# Side-chain changes in a minibinder against a DUF4157 domain-containing protein

The target is a DUF4157 domain-containing protein from Actinomycetota.

Target sequence: MGAGLRGRDRVRQVVNVLTLATPLGLLLARLGHARLHPGPHGTIVAAGYRSRFPAPRAPALTIGDVILLRLDDAALATRPQLLAHEARHSVQWAWLLGVAGFPLAYGLATLWSLATVRDTALGNVFERRAGLVAGGYLAPEPDGR

Starting binder sequence: MPPFEDPEDVIEYIIHFVVLSGFFLAYVKLGVSLEEIEKAYYDFENNPDGLESFIDFLRRHFQ

Computed backbone of the complex, before any changes:
């Protein structure tokens, strides 16, 4: 991704700080002993995250502008779209005004996906908008989609 | 984002953010050290009654 930040990236960053989503993500990164690096679109990658919470089975998760990674560098290299997928969740955190909105809405979307297609992710609007292939929930189509 | 397998995973996910918010408030409002918060988080993470451990933490600091 490019190094420059667009205006929408700055707005997202400000909203995620003011709603305390990014500060909570940074606290969790500290509690999980992660190392911080710059991420795409002005997000923060917290690599080497070692706590099982939240979502112990997720290889990566996003809280505000913080992308917590459980994958090591070798595993991450096999999933070149994962960080872009997680960065799209940072926008969703900002639209839903942090911890007051996003975790509840995401949970409801998960229950909706279970009820409609019997899968926690394939019908989840947040995962679909972040990219199901990029997130590892679907294999790429032969044409690279 | 987190793969969930059943509805209980959604509840646990939401509860964890409540717990995180409590630790955050203890840090920023009460000045509880990160070392103490880290120990309390470890106890929450590894205790079968993790919520009780968290509630005890709150009781000690938010009297």
């Amino acid at each position: 991704m490019g190094a420059g930040l667009r205006g929408r990236d700055r707005v997202r960053q400000v909203v995620n700080v003011l709603t305390l989503a990014t500060p909570l993500g940074l606290l969790l990164a500290r509690l999980g002993h992660a190392r911080l690096h710059p991420g795409p679109h002005g997000t923060i990658v917290a690599a080497g995250y070692r706590s099982r919470f939240p979502a112990p089975r997720a290889p990566a998760l996003t809280i505000g502008d913080v992308i917590l990674l459980r994958l090591d560098d070798a595993a991450l290299a096999t999933r070149p779209q994962l960080l872009a997928h997680e960065a799209r969740h940072s926008v969703q955190w900002a639209w839903l005004l942090g911890v007051a909105g996003f975790p509840l809405a995401y949970g409801l979307a998960t229950l909706w996906s279970l009820a409609t297609v019997r899968d926690t992710a394939l019908g989840n609007v947040f995962e679909r908008r972040a990219g199901l292939v990029a997130g590892g929930y679907l294999a790429p189509e032969p044409d690279g989609r | 984002m987190p793969p969930f397998e059943d509805p209980e995973d959604v509840i646990e996910y939401i509860i964890h953010f409540v717990v995180l918010s409590g630790f955050f408030l203890a840090y920023v409002k009460l000045g509880v050290s990160l070392e103490e918060i880290e120990k309390a988080y470890y106890d929450f993470e590894n205790n079968p009654d993790g919520l009780e451990s968290f509630i005890d933490f709150l009781r000690r600091h938010f009297q």

All structures and binding outcomes described here are computed predictions, and none comes from an experiment.

## The helices and the N-terminal loop

The first design changes the starting binder, which serves as the reference, from E to Y at position 12 and from I to Q at position 37. It ranks far worse, with no reliable placement on the target. In the reference, binder E12 lies against target F53 and binder I37 only grazes target L31, modest contacts that do not explain so large a loss.

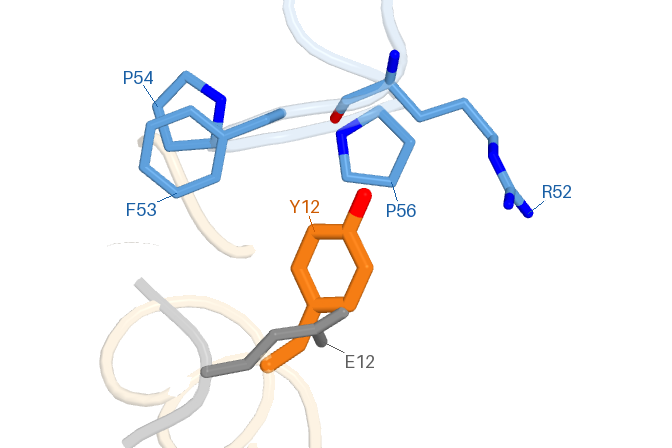
E to Y at position 12 near target R52, F53, P54 and P56, with the old side chain gray, the new one orange and target residues blue. In every panel, a dashed line is a polar contact in that particular model; some don't hold up in repeat predictions, and the text doesn't count them.

Changing P to A at position 2, E to K at position 5 and E to K at position 38 is strongly disfavored by the calculation, which settles on no clear complex. Binder P2 originally rests on target A55 and Y106, while E5 and E38 form salt bridges with target R57 and R30. Both lysines put positive charge near an arginine, but the design cannot show which change matters.

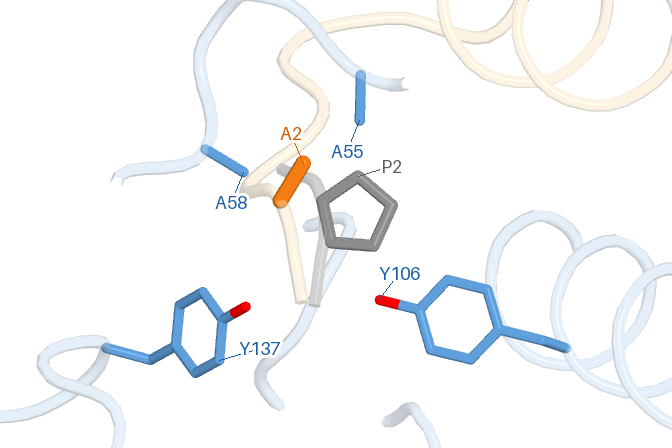
P to A at position 2, with target A55, A58, Y106 and Y137.

With E to Y at position 12 and E to Q at position 38, the modelled interaction gets much weaker and the binder's position becomes uncertain. Glutamine could preserve the hydrogen bond from binder E38 to target H33, but not the salt bridge to target R30. Tyrosine 12 has now appeared in two poor designs, though never alone.

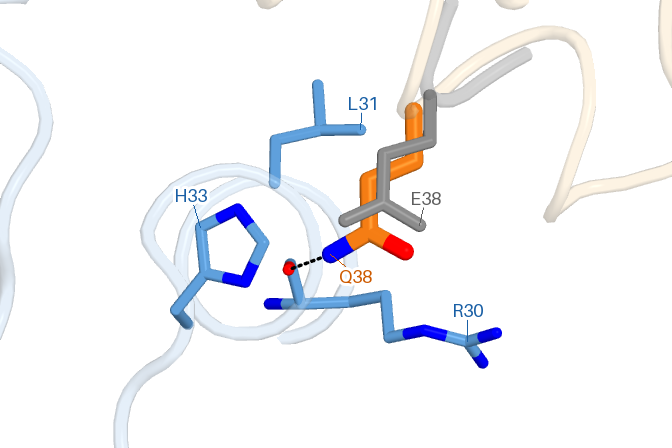
E to Q at position 38, with target R30, L31 and H33.

A design with P to G at position 3 and F to L at position 23 ranks about level with the reference and is not kept. Glycine gives up most of the proline's packing on target R57 and A58, and leucine, like phenylalanine, only brushes target L27. Neither original side chain seems essential.

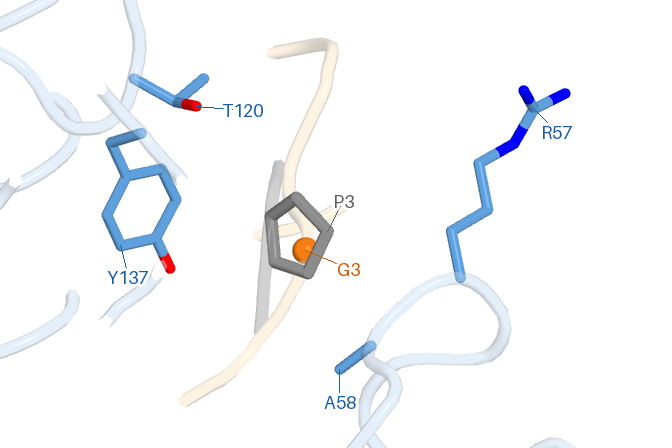
P to G at position 3, with target R57, A58, T120 and Y137.

Y to I at position 13, together with E to D at position 45, ranks much worse and yields no dependable complex. Binder Y13 spans target P54, P103 and Y106, while E45 hydrogen-bonds to target S51 and the backbone of R52. Both replacements are shorter and may fail to reach these partners.

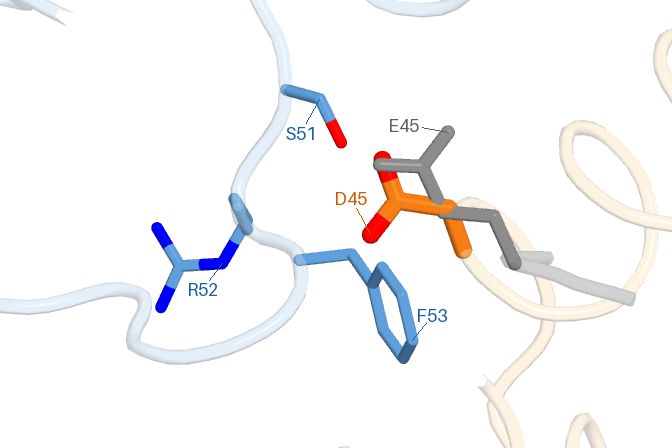
E to D at position 45, with target S51, R52 and F53.

The calculation strongly disfavors M to F at position 1 combined with F to N at position 17, and cannot place this binder reliably. Binder M1 fits among target H89, F102, Y106 and E127, where a rigid ring may be awkward. Binder F17 covers target P54, I63, W93, V99 and P103, a nonpolar patch that offers little to a small amide. Either change could be responsible.

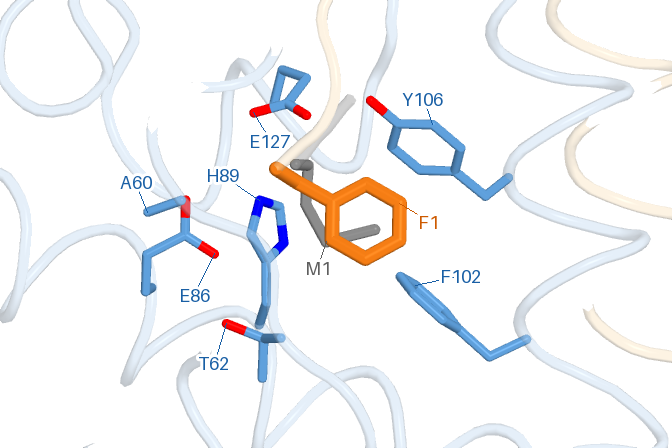
M to F at position 1, with target A60, T62, E86, H89, F102, Y106 and E127.

Next come F to E at position 4, F to L at position 23 and F to W at position 24. The modelled interaction is far weaker, with no well-defined arrangement. Glutamate replaces a ring lying on target Y106, T110 and T120, and tryptophan adds bulk against target L20, P23, L24 and L27. Since leucine 23 was tolerated earlier, the other changes are likelier causes.

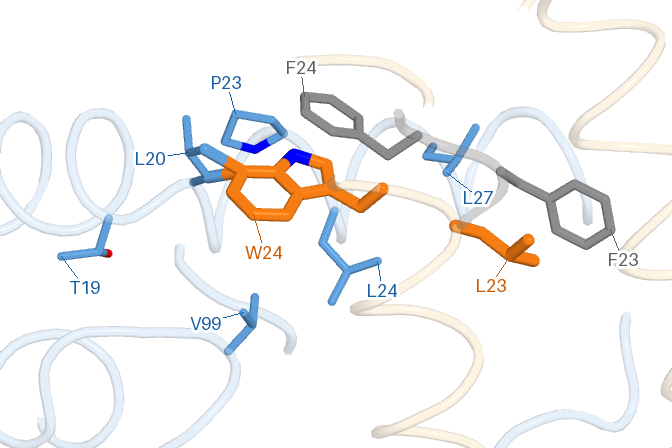
F to W at position 24 and F to L at position 23, with target L20, P23, L24 and L27.

M to Q at position 1 and P to E at position 3 leave the ranking essentially unchanged, so the reference stays. Glutamine loses the packing on target F102 and Y106 but hydrogen-bonds to the backbone of target T62, while its own backbone still bonds to target A60, E86 and Y137. Binder E3 remains against target R57. The terminal site seems to accept a flexible polar side chain.

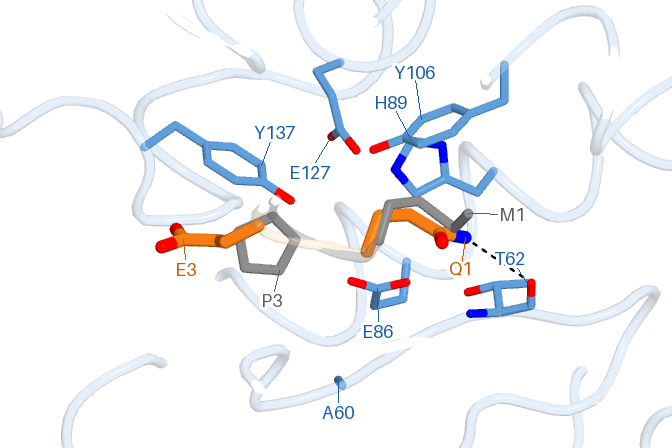
M to Q at position 1 and P to E at position 3, with target A60, T62, E86, H89 and Y137.

The design carrying P to E at position 2 and F to W at position 4 ranks far below the reference and has no trustworthy placement. It introduces charge where binder P2 meets target A55 and Y106, and a larger ring where binder F4 meets target Y106, T110 and T120. Either might disturb the loop's fit.

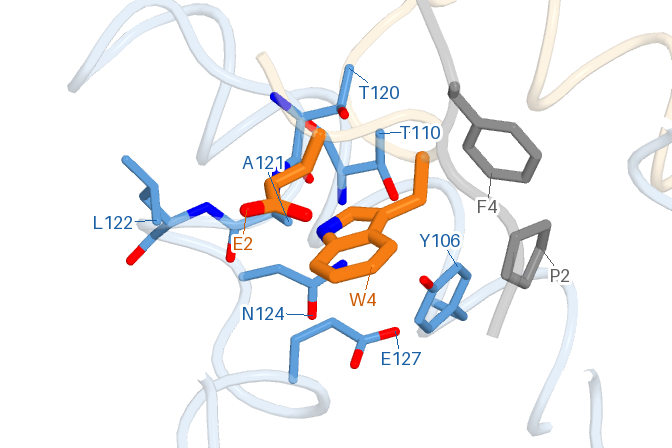
F to W at position 4 and P to E at position 2, overlaid on the earlier design's pose, with target Y106, T110, T120 and E127.

## The main helix and its neighbors

E to K at position 5 with H to F at position 16 is heavily disfavored, and no convincing complex emerges. Lysine cannot make the salt bridge to target R57. Binder H16 lies against target L28, F53 and P54, which would seem to suit phenylalanine, so these contacts do not identify the cause.

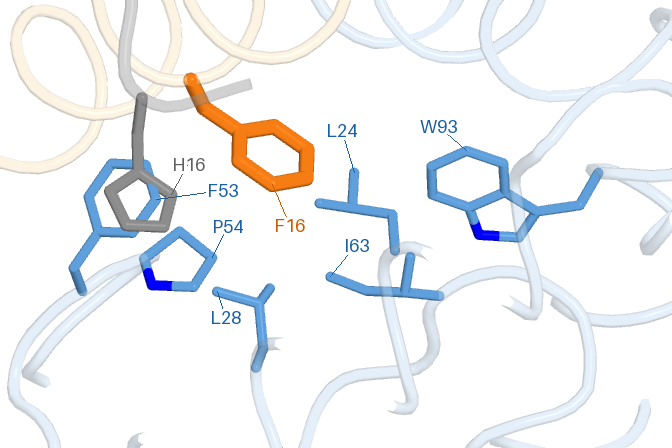
H to F at position 16, with target L28, F53 and P54.

After D to S at position 9 and S to F at position 21, the modelled interaction is about as strong as before, and neither change is retained. Serine loses the salt bridge to target R57, whereas phenylalanine turns a glancing contact with target L24 into real packing. The effects may cancel, or both may be small.

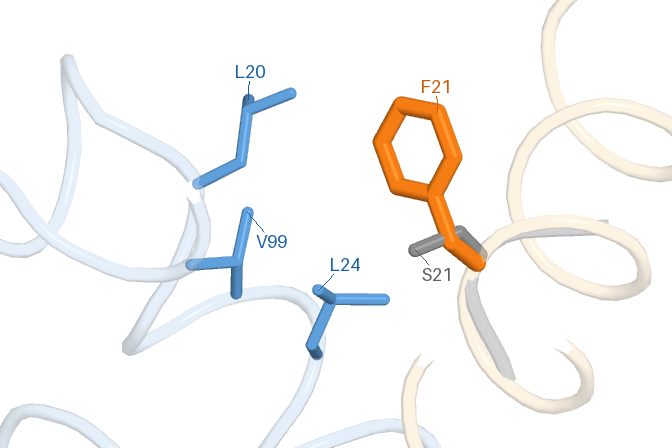
S to F at position 21, with target L20, L24 and V99.

Changing E to H at position 38 and Y to F at position 41 ranks worse. Binder H38 still touches target L31 but loses the salt bridge to R30 and the hydrogen bond to H33. Binder F41 keeps its packing and adds target F53, yet lacks the hydroxyl that bonded to target S51. The extra nonpolar contact apparently does not make up for the lost polar ones.

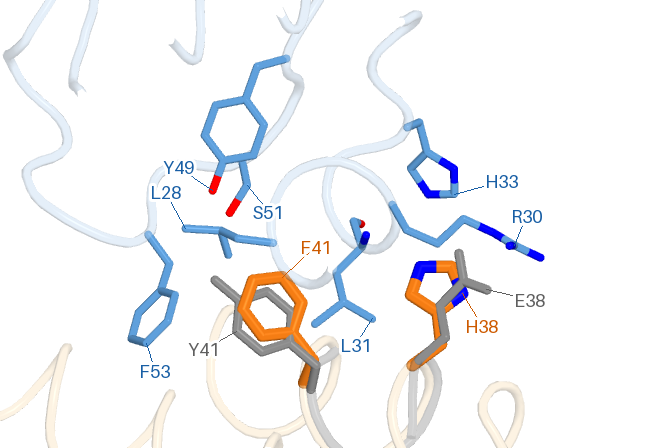
Y to F at position 41 and E to H at position 38, with target R30, L31, H33, S51 and F53.

E to Y at position 38 and Y to N at position 41 make the modelled interaction much weaker, leaving the binding geometry unresolved. The acid facing target R30 is again missing, and asparagine is probably too short to cover target L28 and L31 while reaching S51. The starting binder remains the reference.

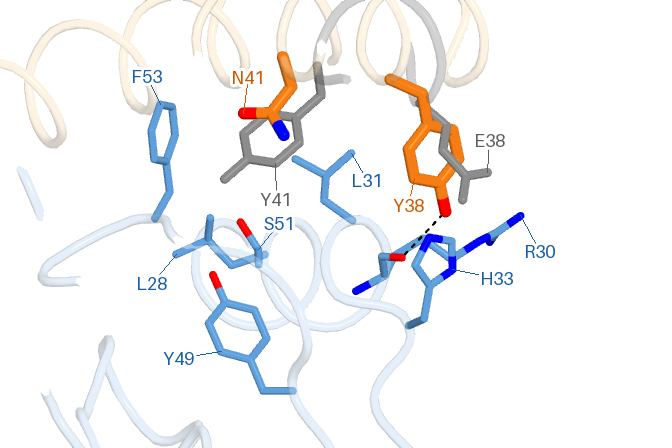
E to Y at position 38 and Y to N at position 41, with target L28, R30, L31, H33 and S51.

## The nonpolar face and its rim

P to A at position 2 with F to Y at position 24 is favored by the calculation and becomes the reference. Binder A2 keeps contact with target A55 but not Y106, and Y24 covers the same target residues as before: L20, P23, L24 and L27. Binder M1 now also reaches target L61, and F4 reaches target A55. The loop may settle better without proline, although the gain cannot be assigned to either change.

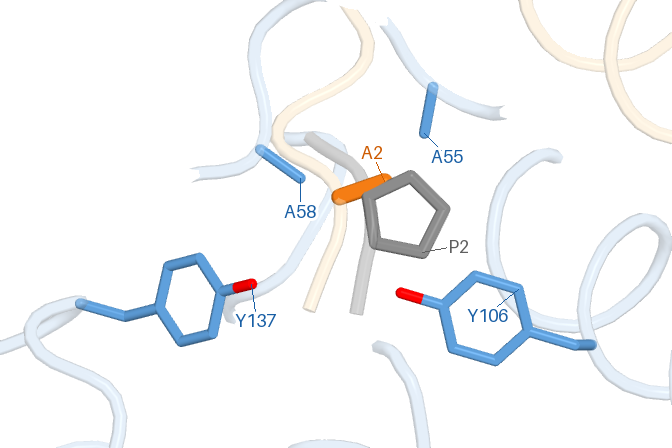
P to A at position 2, with target A55, A58, Y106 and Y137.

P to G at position 3 and Y to W at position 13 make the modelled interaction stronger, and both are carried forward. Binder W13 retains the contacts with target P54, P103 and Y106, adds A55 and hydrogen-bonds to the backbone of P103. Glycine again makes little contact, while binder A2 shifts from target A55 to Y106. Because glycine 3 appeared earlier in a neutral design, tryptophan, with its broad ring and NH donor, is the likelier contributor.

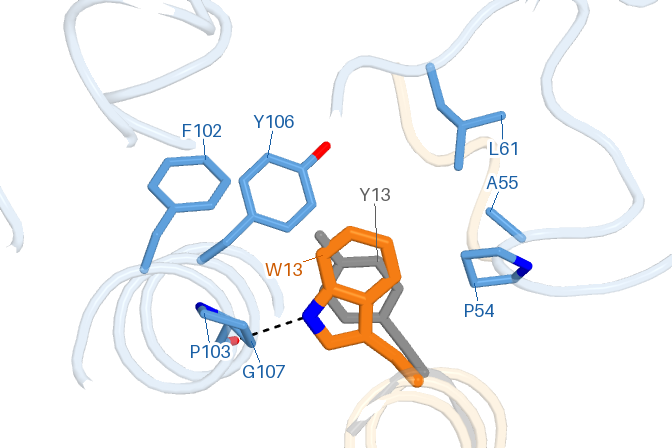
Y to W at position 13, with target P54, A55, P103 and Y106.

A design with Y to E at position 27 and L to P at position 34 ranks better and takes over as the reference. Binder Y27 had no consistent partner, whereas E27 forms a salt bridge with target R30, which binder E38 gives up. Position 34 stays peripheral, trading a light touch on target L27 for one on R30. The arginine may be better served from position 27, though an effect of proline on the binder's shape is also possible.

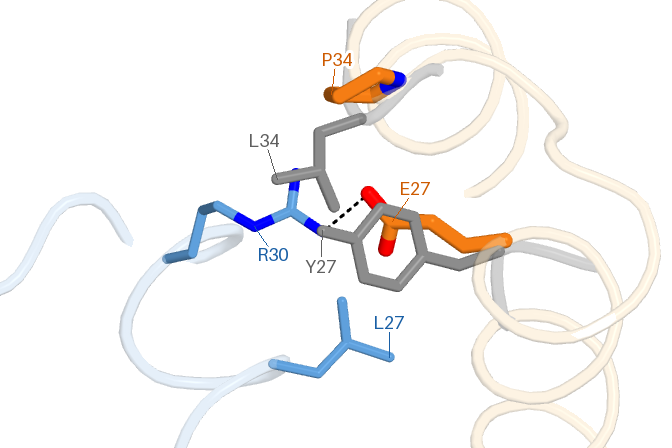
Y to E at position 27 and L to P at position 34, with target L27 and R30.

E to K at position 5, S to L at position 21 and F to Y at position 44 are together favored over the reference, and all are kept. Binder K5 still lies against target R57 but loses the salt bridge, while binder D9 maintains its own. Binder L21 only skims target L20 and L24, and Y44 packs on target F53 where phenylalanine made no lasting contact. That packing may help, but no change is isolated. Lysine 5, present in two poor designs earlier, is evidently tolerated in this setting.

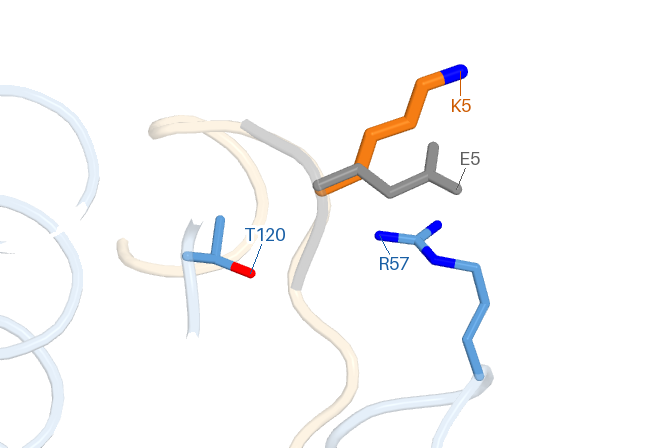
E to K at position 5, with target R57 and T120.

## What the predictions favor at this interface

This last design is the best overall, ranking far better than the starting binder, and its interface is predicted with confidence.

Final binder sequence: MAGFKDPEDVIEWIIHFVVLLGFYLAEVKLGVSPEEIEKAYYDYENNPDGLESFIDFLRRHFQ

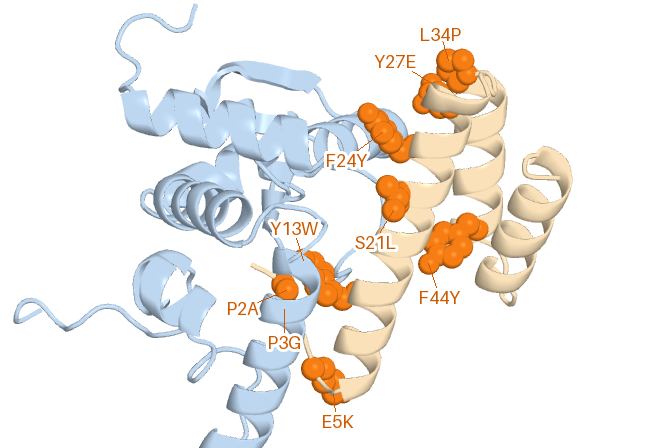
The whole final complex, with the target pale blue, the binder pale orange and side chains that differ from the start as orange spheres.

The predictions favor an aromatic core on the binder's first helix, with W13 and F17 around target P54 and P103, flanked by nonpolar V10, I14 and L20. Binder H16 lies by target F53, and position 24 takes phenylalanine or tyrosine against target L20, P23 and L24. In the N-terminal loop, the calculation accepts flexible methionine or glutamine at position 1, small residues at 2 and 3, and phenylalanine at 4.

At the rim, the favored arrangement has binder E27 paired with target R30 and D9 with target R57, although the latter pairing appears dispensable. Binder Y41 and E45 supply hydrogen bonds to target S51, and Y44 covers target F53.

The predictions argue against smaller side chains at binder positions 13, 17, 41 and 45, tryptophan at 4 or 24, charge at 2 or 4, tyrosine at 12, phenylalanine at 1 or 16, and leaving target R30 without an acidic partner. Each of these cautions comes from combined changes, so none is established on its own.